# Mutating a nanobody against a Bacteroidales single-stranded DNA-binding protein

The target is a single-stranded DNA-binding protein from Bacteroidales.

Target sequence: MFTEQLIGYVGADARANKSGKGFYFHVSSKFKGAGDTEDKTLWVTCFVNFETRIMEYIKKGTQVYVTGDLFIDVFKKEDGSCMPSVSMNVNRVELLGKSEKKEETNA

Starting nanobody, numbered sequentially along the chain: ELQLVESGGGLVQAGGSLTVSCAASGFTDVTIMDGWSRQAPGKERELVAAILPLGRKAYADTVKGRFTISRDNAKNTLYLQMNSLKPEDTAMYYCAKTVFENGAIKTYWGQGTQVTVSG

Folding the sequences together gives this model.
């Protein structure tokens, strides 16, 4: 079992699963490989399979802290490059700071 | 009962166009990726086009600008439109669907459809 902790930004509003239970969202995380000079973006698909009302608050641009089990698959493209598929079965998700609103502190 | 069935392959002249389709049935889990791979004789099966999370599309440079991947969610069907076909595009074309199933990532493959481009 790989357990992953991730802080990143939500790429689109969370969507309910077709099964009617739970929801999913996509989180961007930036990283730099050894020797790389530029950041790369990794998109992680986060699946929440328990009931919670936090879904309503997971909007595009929301910064989140997520923990869960990591799943990776890698596809080799014909041009010799690779395309990873990274997903998480979420154990915990927490909202960090303001999602996209920057004005309305309660004052 | 989960099935991916490709169709639309055939013989086409160089410079021509062809659309292959992949009908999906029985899938109720969230799709992480839909993709098309191809395998020519003596070569490995390698990805040529994919639909990624957030609807992003990726193509191998070998087909970029000539091939277009699309998906009709109402029909549960994945398409690959192939234009400006070359003899080098001759291969068995397989669709793939990667899903999140029972806490794991799993990739399903179809049986393939043959595309033959004569020059």
């Amino acid at each position: 079992m790989f357990t992953e902790q991730l802080i990143g930004y939500v790429g689109a509003d969370a969507r309910a699963n077709k099964s009617g239970k739970g929801f999913y969202f996509h989180v961007s995380s930036k990283f730099k490989g050894a020797g790389d000079t530029e950041d790369k973006t990794l998109w992680v698909t986060c699946f929440v399979n328990f009931e919670t009302r936090i879904m309503e608050y997971i909007k595009k641009g929301t910064q989140v802290y997520v923990t869960g089990d990591l799943f990776i698959d890698v596809f080799k493209k014909e041009d010799g490059s690779c395309m990873p598929s990274v997903s998480m079965n979420v154990n915990r998700v927490e909202l960090l700071g303001k999602s996209e609103k920057k004005e309305e502190t309660n004052a | 009962e989960l099935q991916l069935v490709e169709s639309g392959g055939g013989l086409v002249q160089a410079g021509g166009s062809l659309t292959v389709s992949c009908a999906a049935s029985g899938f109720t889990d969230v799709t992480i990726m839909d993709g098309w791979s191809r395998q020519a004789p003596g070569k490995e099966r390698e990805l040529v086009a994919a639909i990624l999370p957030l609807g992003r599309k990726a193509y191998a440079d070998t087909v970029k600008g000539r091939f277009t991947i699309s998906r009709d969610n109402a029909k549960n069907t994945l398409y690959l439109q192939m234009n400006s076909l070359k003899p080098e595009d001759t291969a068995m074309y397989y669709c793939a669907k990667t899903v999140f199933e029972n806490g794991a990532i799993k990739t399903y493959w179809g049986q393939g459809t043959q595309v033959t481009v004569s020059g």

Every structure and binding effect described here is computed rather than measured.

## F100→L

Problem: The starting nanobody has no reliably modelled position on the target, so its contacts are unknown. Does F100→L, which removes an aromatic ring from its CDR3 loop, outperform it?

Solution: No, it is predicted to underperform. The placement stays uncertain, so no contact explains the loss.

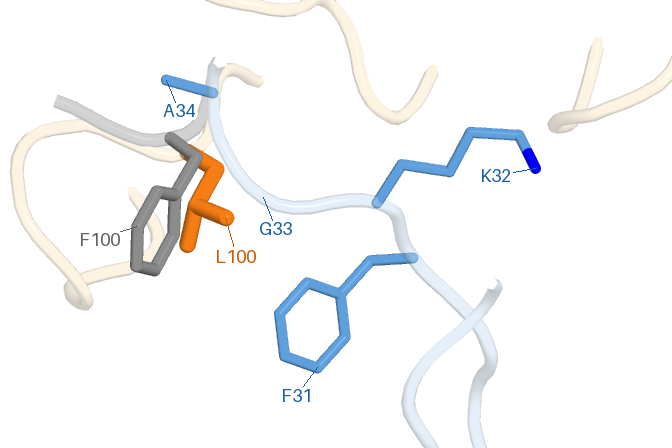
F100→L near target F31, K32, G33 and A34, with the old binder laid onto the new pose (old side chain gray, new orange, target residues blue). Only one of the repeated predictions is pictured each time, with dashes for its possible hydrogen bonds; a bond that most other predictions lack is treated as absent in the text.

## V30→M and I32→Y

Problem: What happens to binding when V30→M and I32→Y enlarge two side chains in the starting design's CDR1?

Solution: Predicted binding weakens. No trustworthy pose emerges, and this candidate cannot separate the two effects.

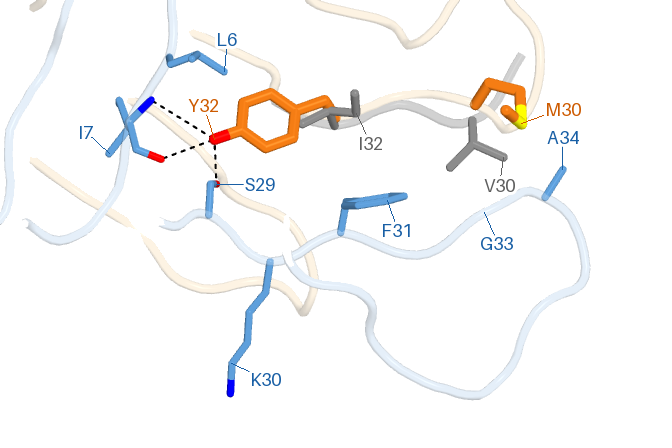
V30→M and I32→Y near target L6, I7, S29, K30 and F31, with the old binder superimposed on the new pose.

## M33→V and T98→V

Problem: M33→V shortens a CDR1 side chain, and T98→V removes a hydroxyl in CDR3. Is the nanobody likely to be stickier?

Solution: No, it is expected to be less sticky than the start, with no dependable contacts to show why.

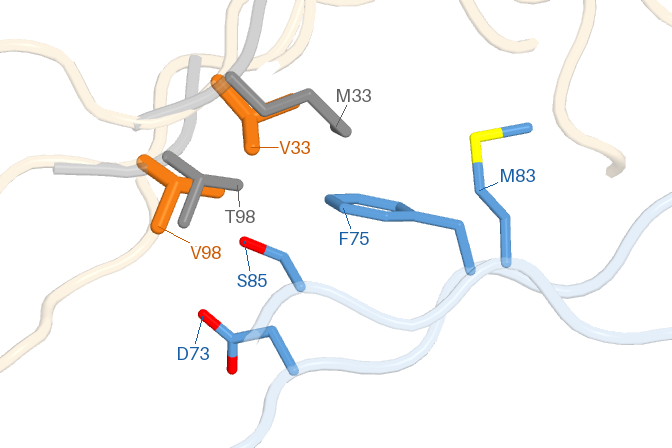
M33→V and T98→V with target D73, F75, M83 and S85.

## L54→R

Problem: L54→R trades a hydrophobic CDR2 side chain for a long, positive one. How would you characterise the outcome?

Solution: Modelled binding is impaired relative to the start, and the pose remains unresolved.

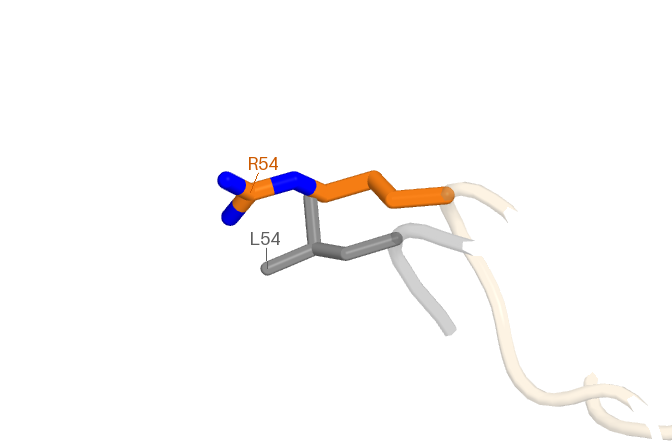
L54→R, with the old binder laid onto the new pose and no target residue near enough to draw.

## R56→H

Problem: Also in CDR2, R56→H replaces a positive charge with a mostly neutral ring. Does this candidate beat the starting design?

Solution: No, its predicted binding falls short, and the placement is too doubtful to suggest a cause.

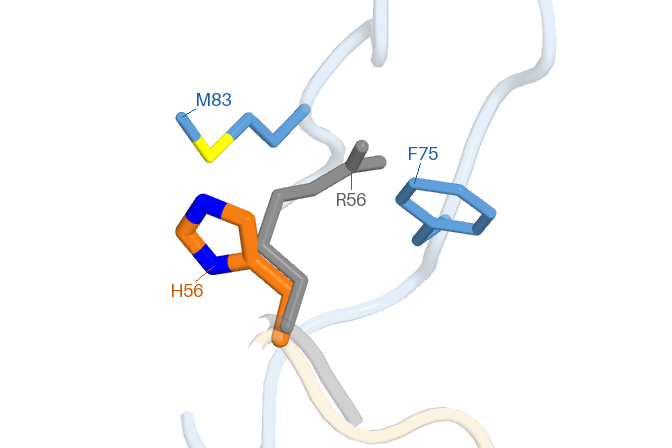
R56→H near target F75 and M83, with the old binder overlaid on the new pose.

## V30→M

Problem: What does V30→M do alone, swapping a branched CDR1 side chain for a longer, flexible one?

Solution: Computed binding is weaker than at the start, again without a settled pose. Methionine is unfavorable here even without I32→Y.

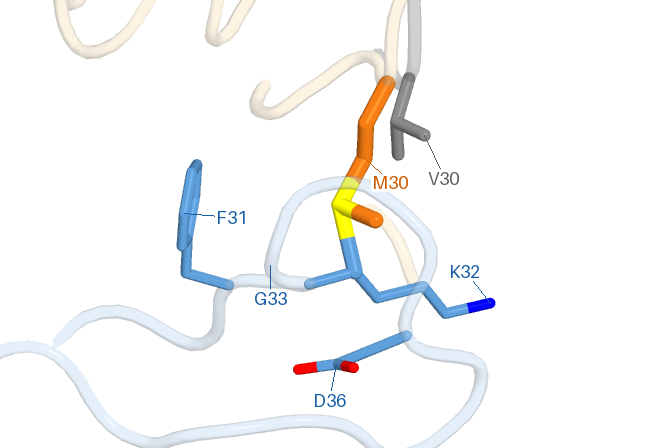
V30→M near target F31, K32, G33 and D36, with the old binder laid onto the new pose.

## V30→T and A50→Y

Problem: V30→T makes CDR1 more polar, while A50→Y adds a large ring to CDR2. Is this pair likely to stick better?

Solution: No, it is predicted to stick less well, and its contacts are uncertain. The starting sequence remains the best design so far.

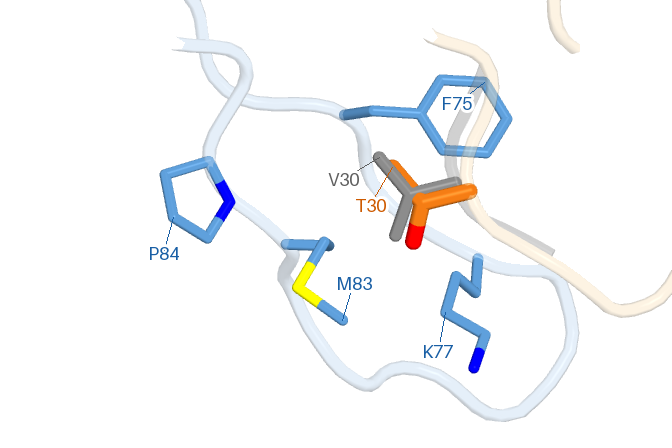
V30→T near target F75, K77, M83 and P84, with the old binder superimposed on the new pose.

## F100→Y

Problem: F100→Y keeps the CDR3 ring and adds a hydroxyl at its tip. How would you describe the effect on binding?

Solution: Predicted binding improves greatly, and the nanobody now takes a well-defined pose. Its Y100 rests against target F47, N49 and N89, hydrogen bonding to both asparagines. The hydroxyl probably anchors the loop through bonds that neither phenylalanine nor leucine side chains can make. This becomes the best design so far.

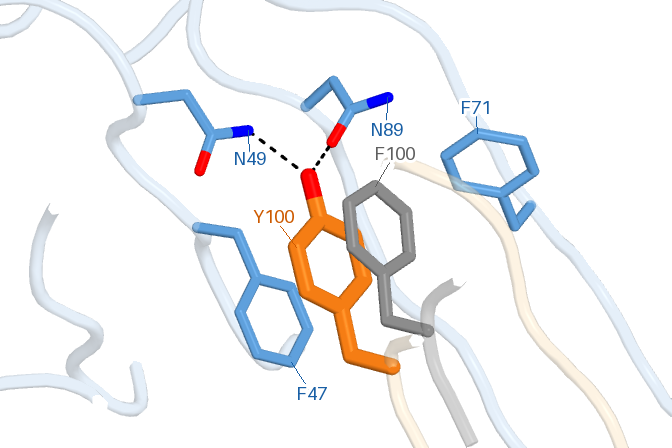
F100→Y with target F47, N49, F71 and N89.

## R56→V

Problem: With Y100 in place, CDR2 residue R56 lies against target W43. Does R56→V outperform the best design so far?

Solution: No, it is predicted to bind less well. V56 makes no lasting contact with the target, probably because valine is too short to reach the tryptophan ring. R56 stays.

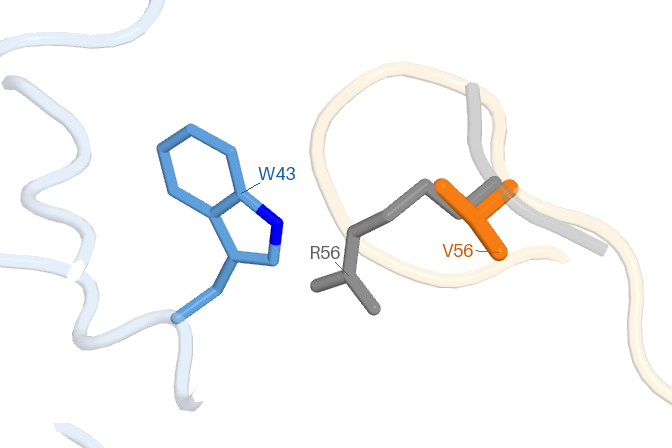
R56→V with target W43.

## M33→K

Problem: In CDR1, M33 nestles against target F75 and M83. What consequence does M33→K have?

Solution: Modelled binding becomes much weaker, and the pose is no longer reliable. Lysine is similarly long and flexible, but its charge is probably costly to bury against two nonpolar side chains. M33 stays.

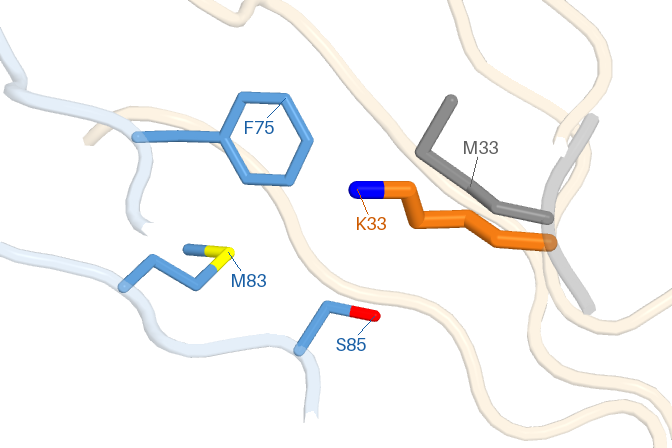
M33→K with target F75, M83 and S85.

## P53→E and L54→K

Problem: In CDR2, P53 touches target H26, while L54 sits against target G11, H26 and W43. Are P53→E and L54→K together likely to make the nanobody stickier?

Solution: No, it is expected to be far less sticky, and it loses its defined placement. Two charges may suit this ring-lined patch poorly, and removing proline may loosen the loop. Neither mutation can be blamed alone, and both are dropped.

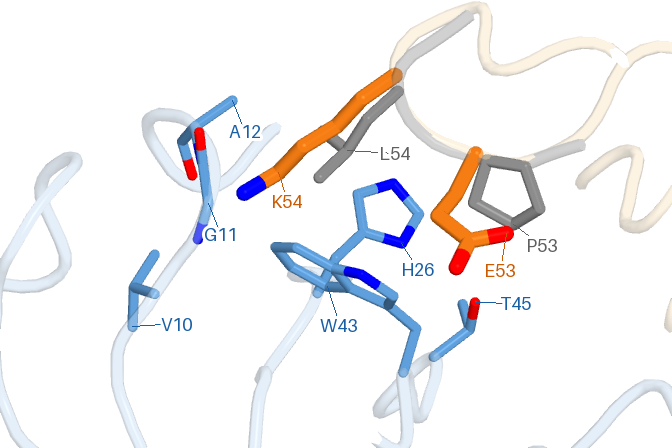
P53→E and L54→K laid onto the earlier design's pose, with target V10, G11, A12, H26, W43 and T45.

## L52→Y

Problem: CDR2 residue L52 leans on target M83. How does binding fare with L52→Y?

Solution: Predicted binding is severely impaired, with no convincing pose. A larger, rigid ring may not fit where leucine does.

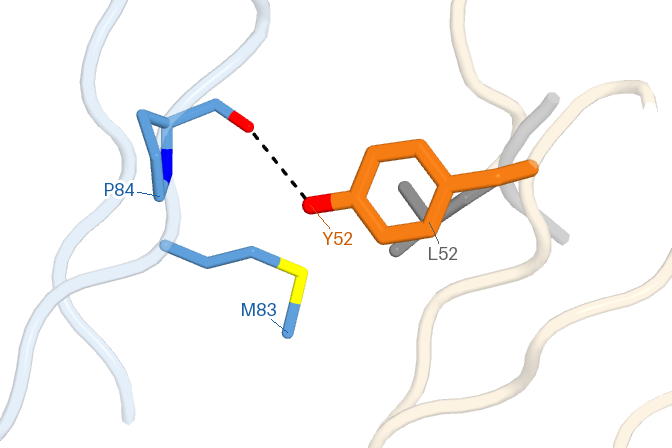
L52→Y with target M83 and P84.

## L52→W

Problem: L52→W replaces the same leucine, beside target M83, with a double ring. Does it beat the best design so far?

Solution: No, computed binding is far worse, and the pose again becomes uncertain. Both aromatic replacements lose, which suggests limited room. L52 stays.

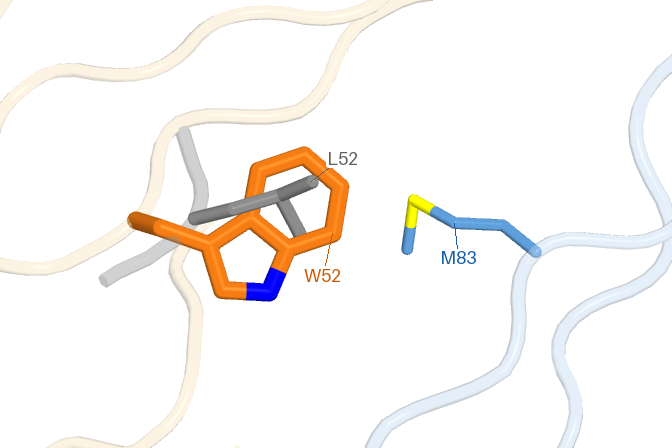
L52→W overlaid on the earlier design's pose, with target M83.

## L54→D

Problem: What follows from L54→D, which puts a short acid in place of the CDR2 leucine touching target G11, H26 and W43?

Solution: Predicted binding weakens sharply, and the nanobody cannot be placed with confidence. Arginine also loses here in the starting design, as does lysine paired with P53→E. The likely need is a hydrophobic side chain rather than either charge, and L54 stays.

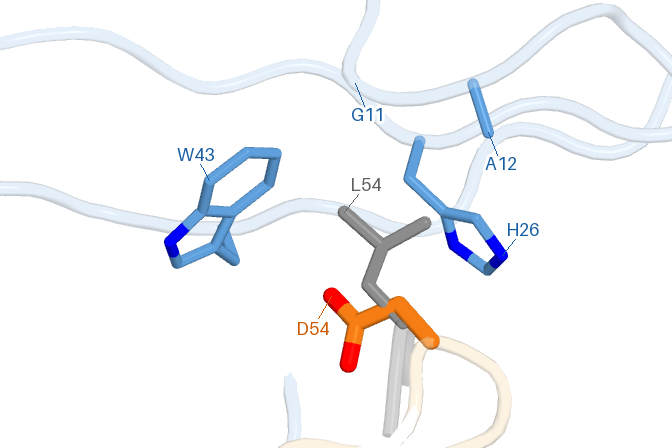
L54→D laid onto the earlier design's pose, with target G11, A12, H26 and W43.

## I32→L and K57→I

Problem: I32 in CDR1 touches target F47, while K57 in CDR2 has no consistent target contact. Are I32→L and K57→I likely to add stickiness?

Solution: Yes, the candidate is predicted to be stickier. L32 reaches target T45 as well as F47, while I57 still has no steady partner. Elsewhere, binder T107 gains a hydrogen bond to target D73, while binder V30 and M33 lose touch with target N17 and M83, respectively.

Leucine's different branching may fit this surface better, but neither mutation is tested alone. Both join Y100 in the best design so far.

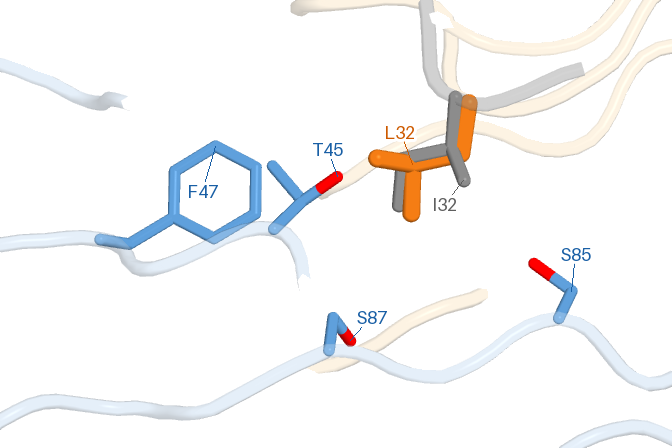
I32→L with target T45, F47, S85 and S87.

## I105→S

Problem: CDR3 residue I105 sits against target F71 and D73. How would you characterise the outcome of I105→S?

Solution: Modelled binding improves, and the mutation is kept. S105 still touches target F71 and now hydrogen bonds to D73, which loses its bond to binder T107. A small hydroxyl group is plausibly a better neighbor for this acid than a hydrocarbon.

Other shifts may contribute. Binder A58 meets target M83, binder Y100 meets target F71, and a close approach of like charges between binder E46 and target E78 disappears.

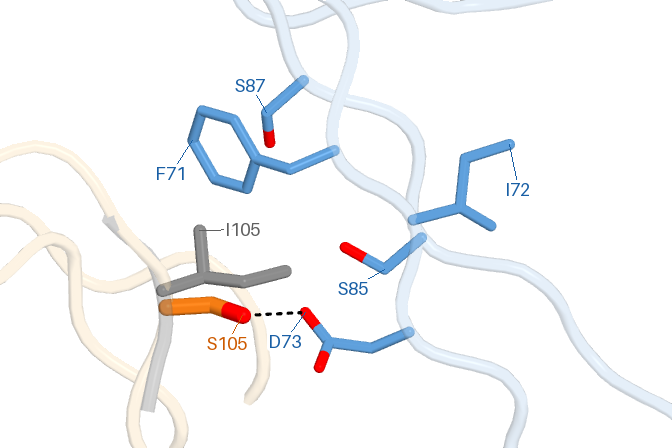
I105→S with target F71, I72, D73, S85 and S87.

## The final design: I32→L, K57→I, F100→Y and I105→S

The best design overall carries these four mutations. It has a confidently modelled interface and is predicted to bind far better than the start.

Final sequence: ELQLVESGGGLVQAGGSLTVSCAASGFTDVTLMDGWSRQAPGKERELVAAILPLGRIAYADTVKGRFTISRDNAKNTLYLQMNSLKPEDTAMYYCAKTVYENGASKTYWGQGTQVTVSG

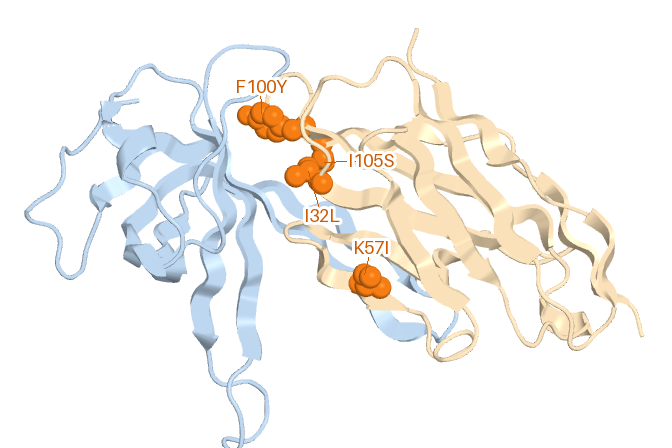
The whole final complex, with the target pale blue, the binder pale orange and side chains that differ from the start as orange spheres.

## What this target wants from a binder

The predictions favor hydrophobic packing across the target's strands, supported by well-placed hydrogen bonds. The clearest case is binder Y100, with a ring against target F47 and F71 and hydrogen bonds to N49 and N89. At binder position 105, small, polar serine suits target D73.

In CDR1 and CDR2, the predictions favor medium-sized nonpolar side chains: L32 on target T45 and F47, M33 on target F75, L52 on target M83, and P53 and L54 around target H26. Binder R56 appears to need its length to join L54 against target W43.

The framework also takes part, though no mutation tests it. Binder R38 and E46 form salt bridges with target E78 and K76, respectively, and binder L47 makes backbone hydrogen bonds to both.

The predictions argue against charges at binder positions 33 and 54, bulky aromatic rings at 52, and a short side chain such as valine at 56.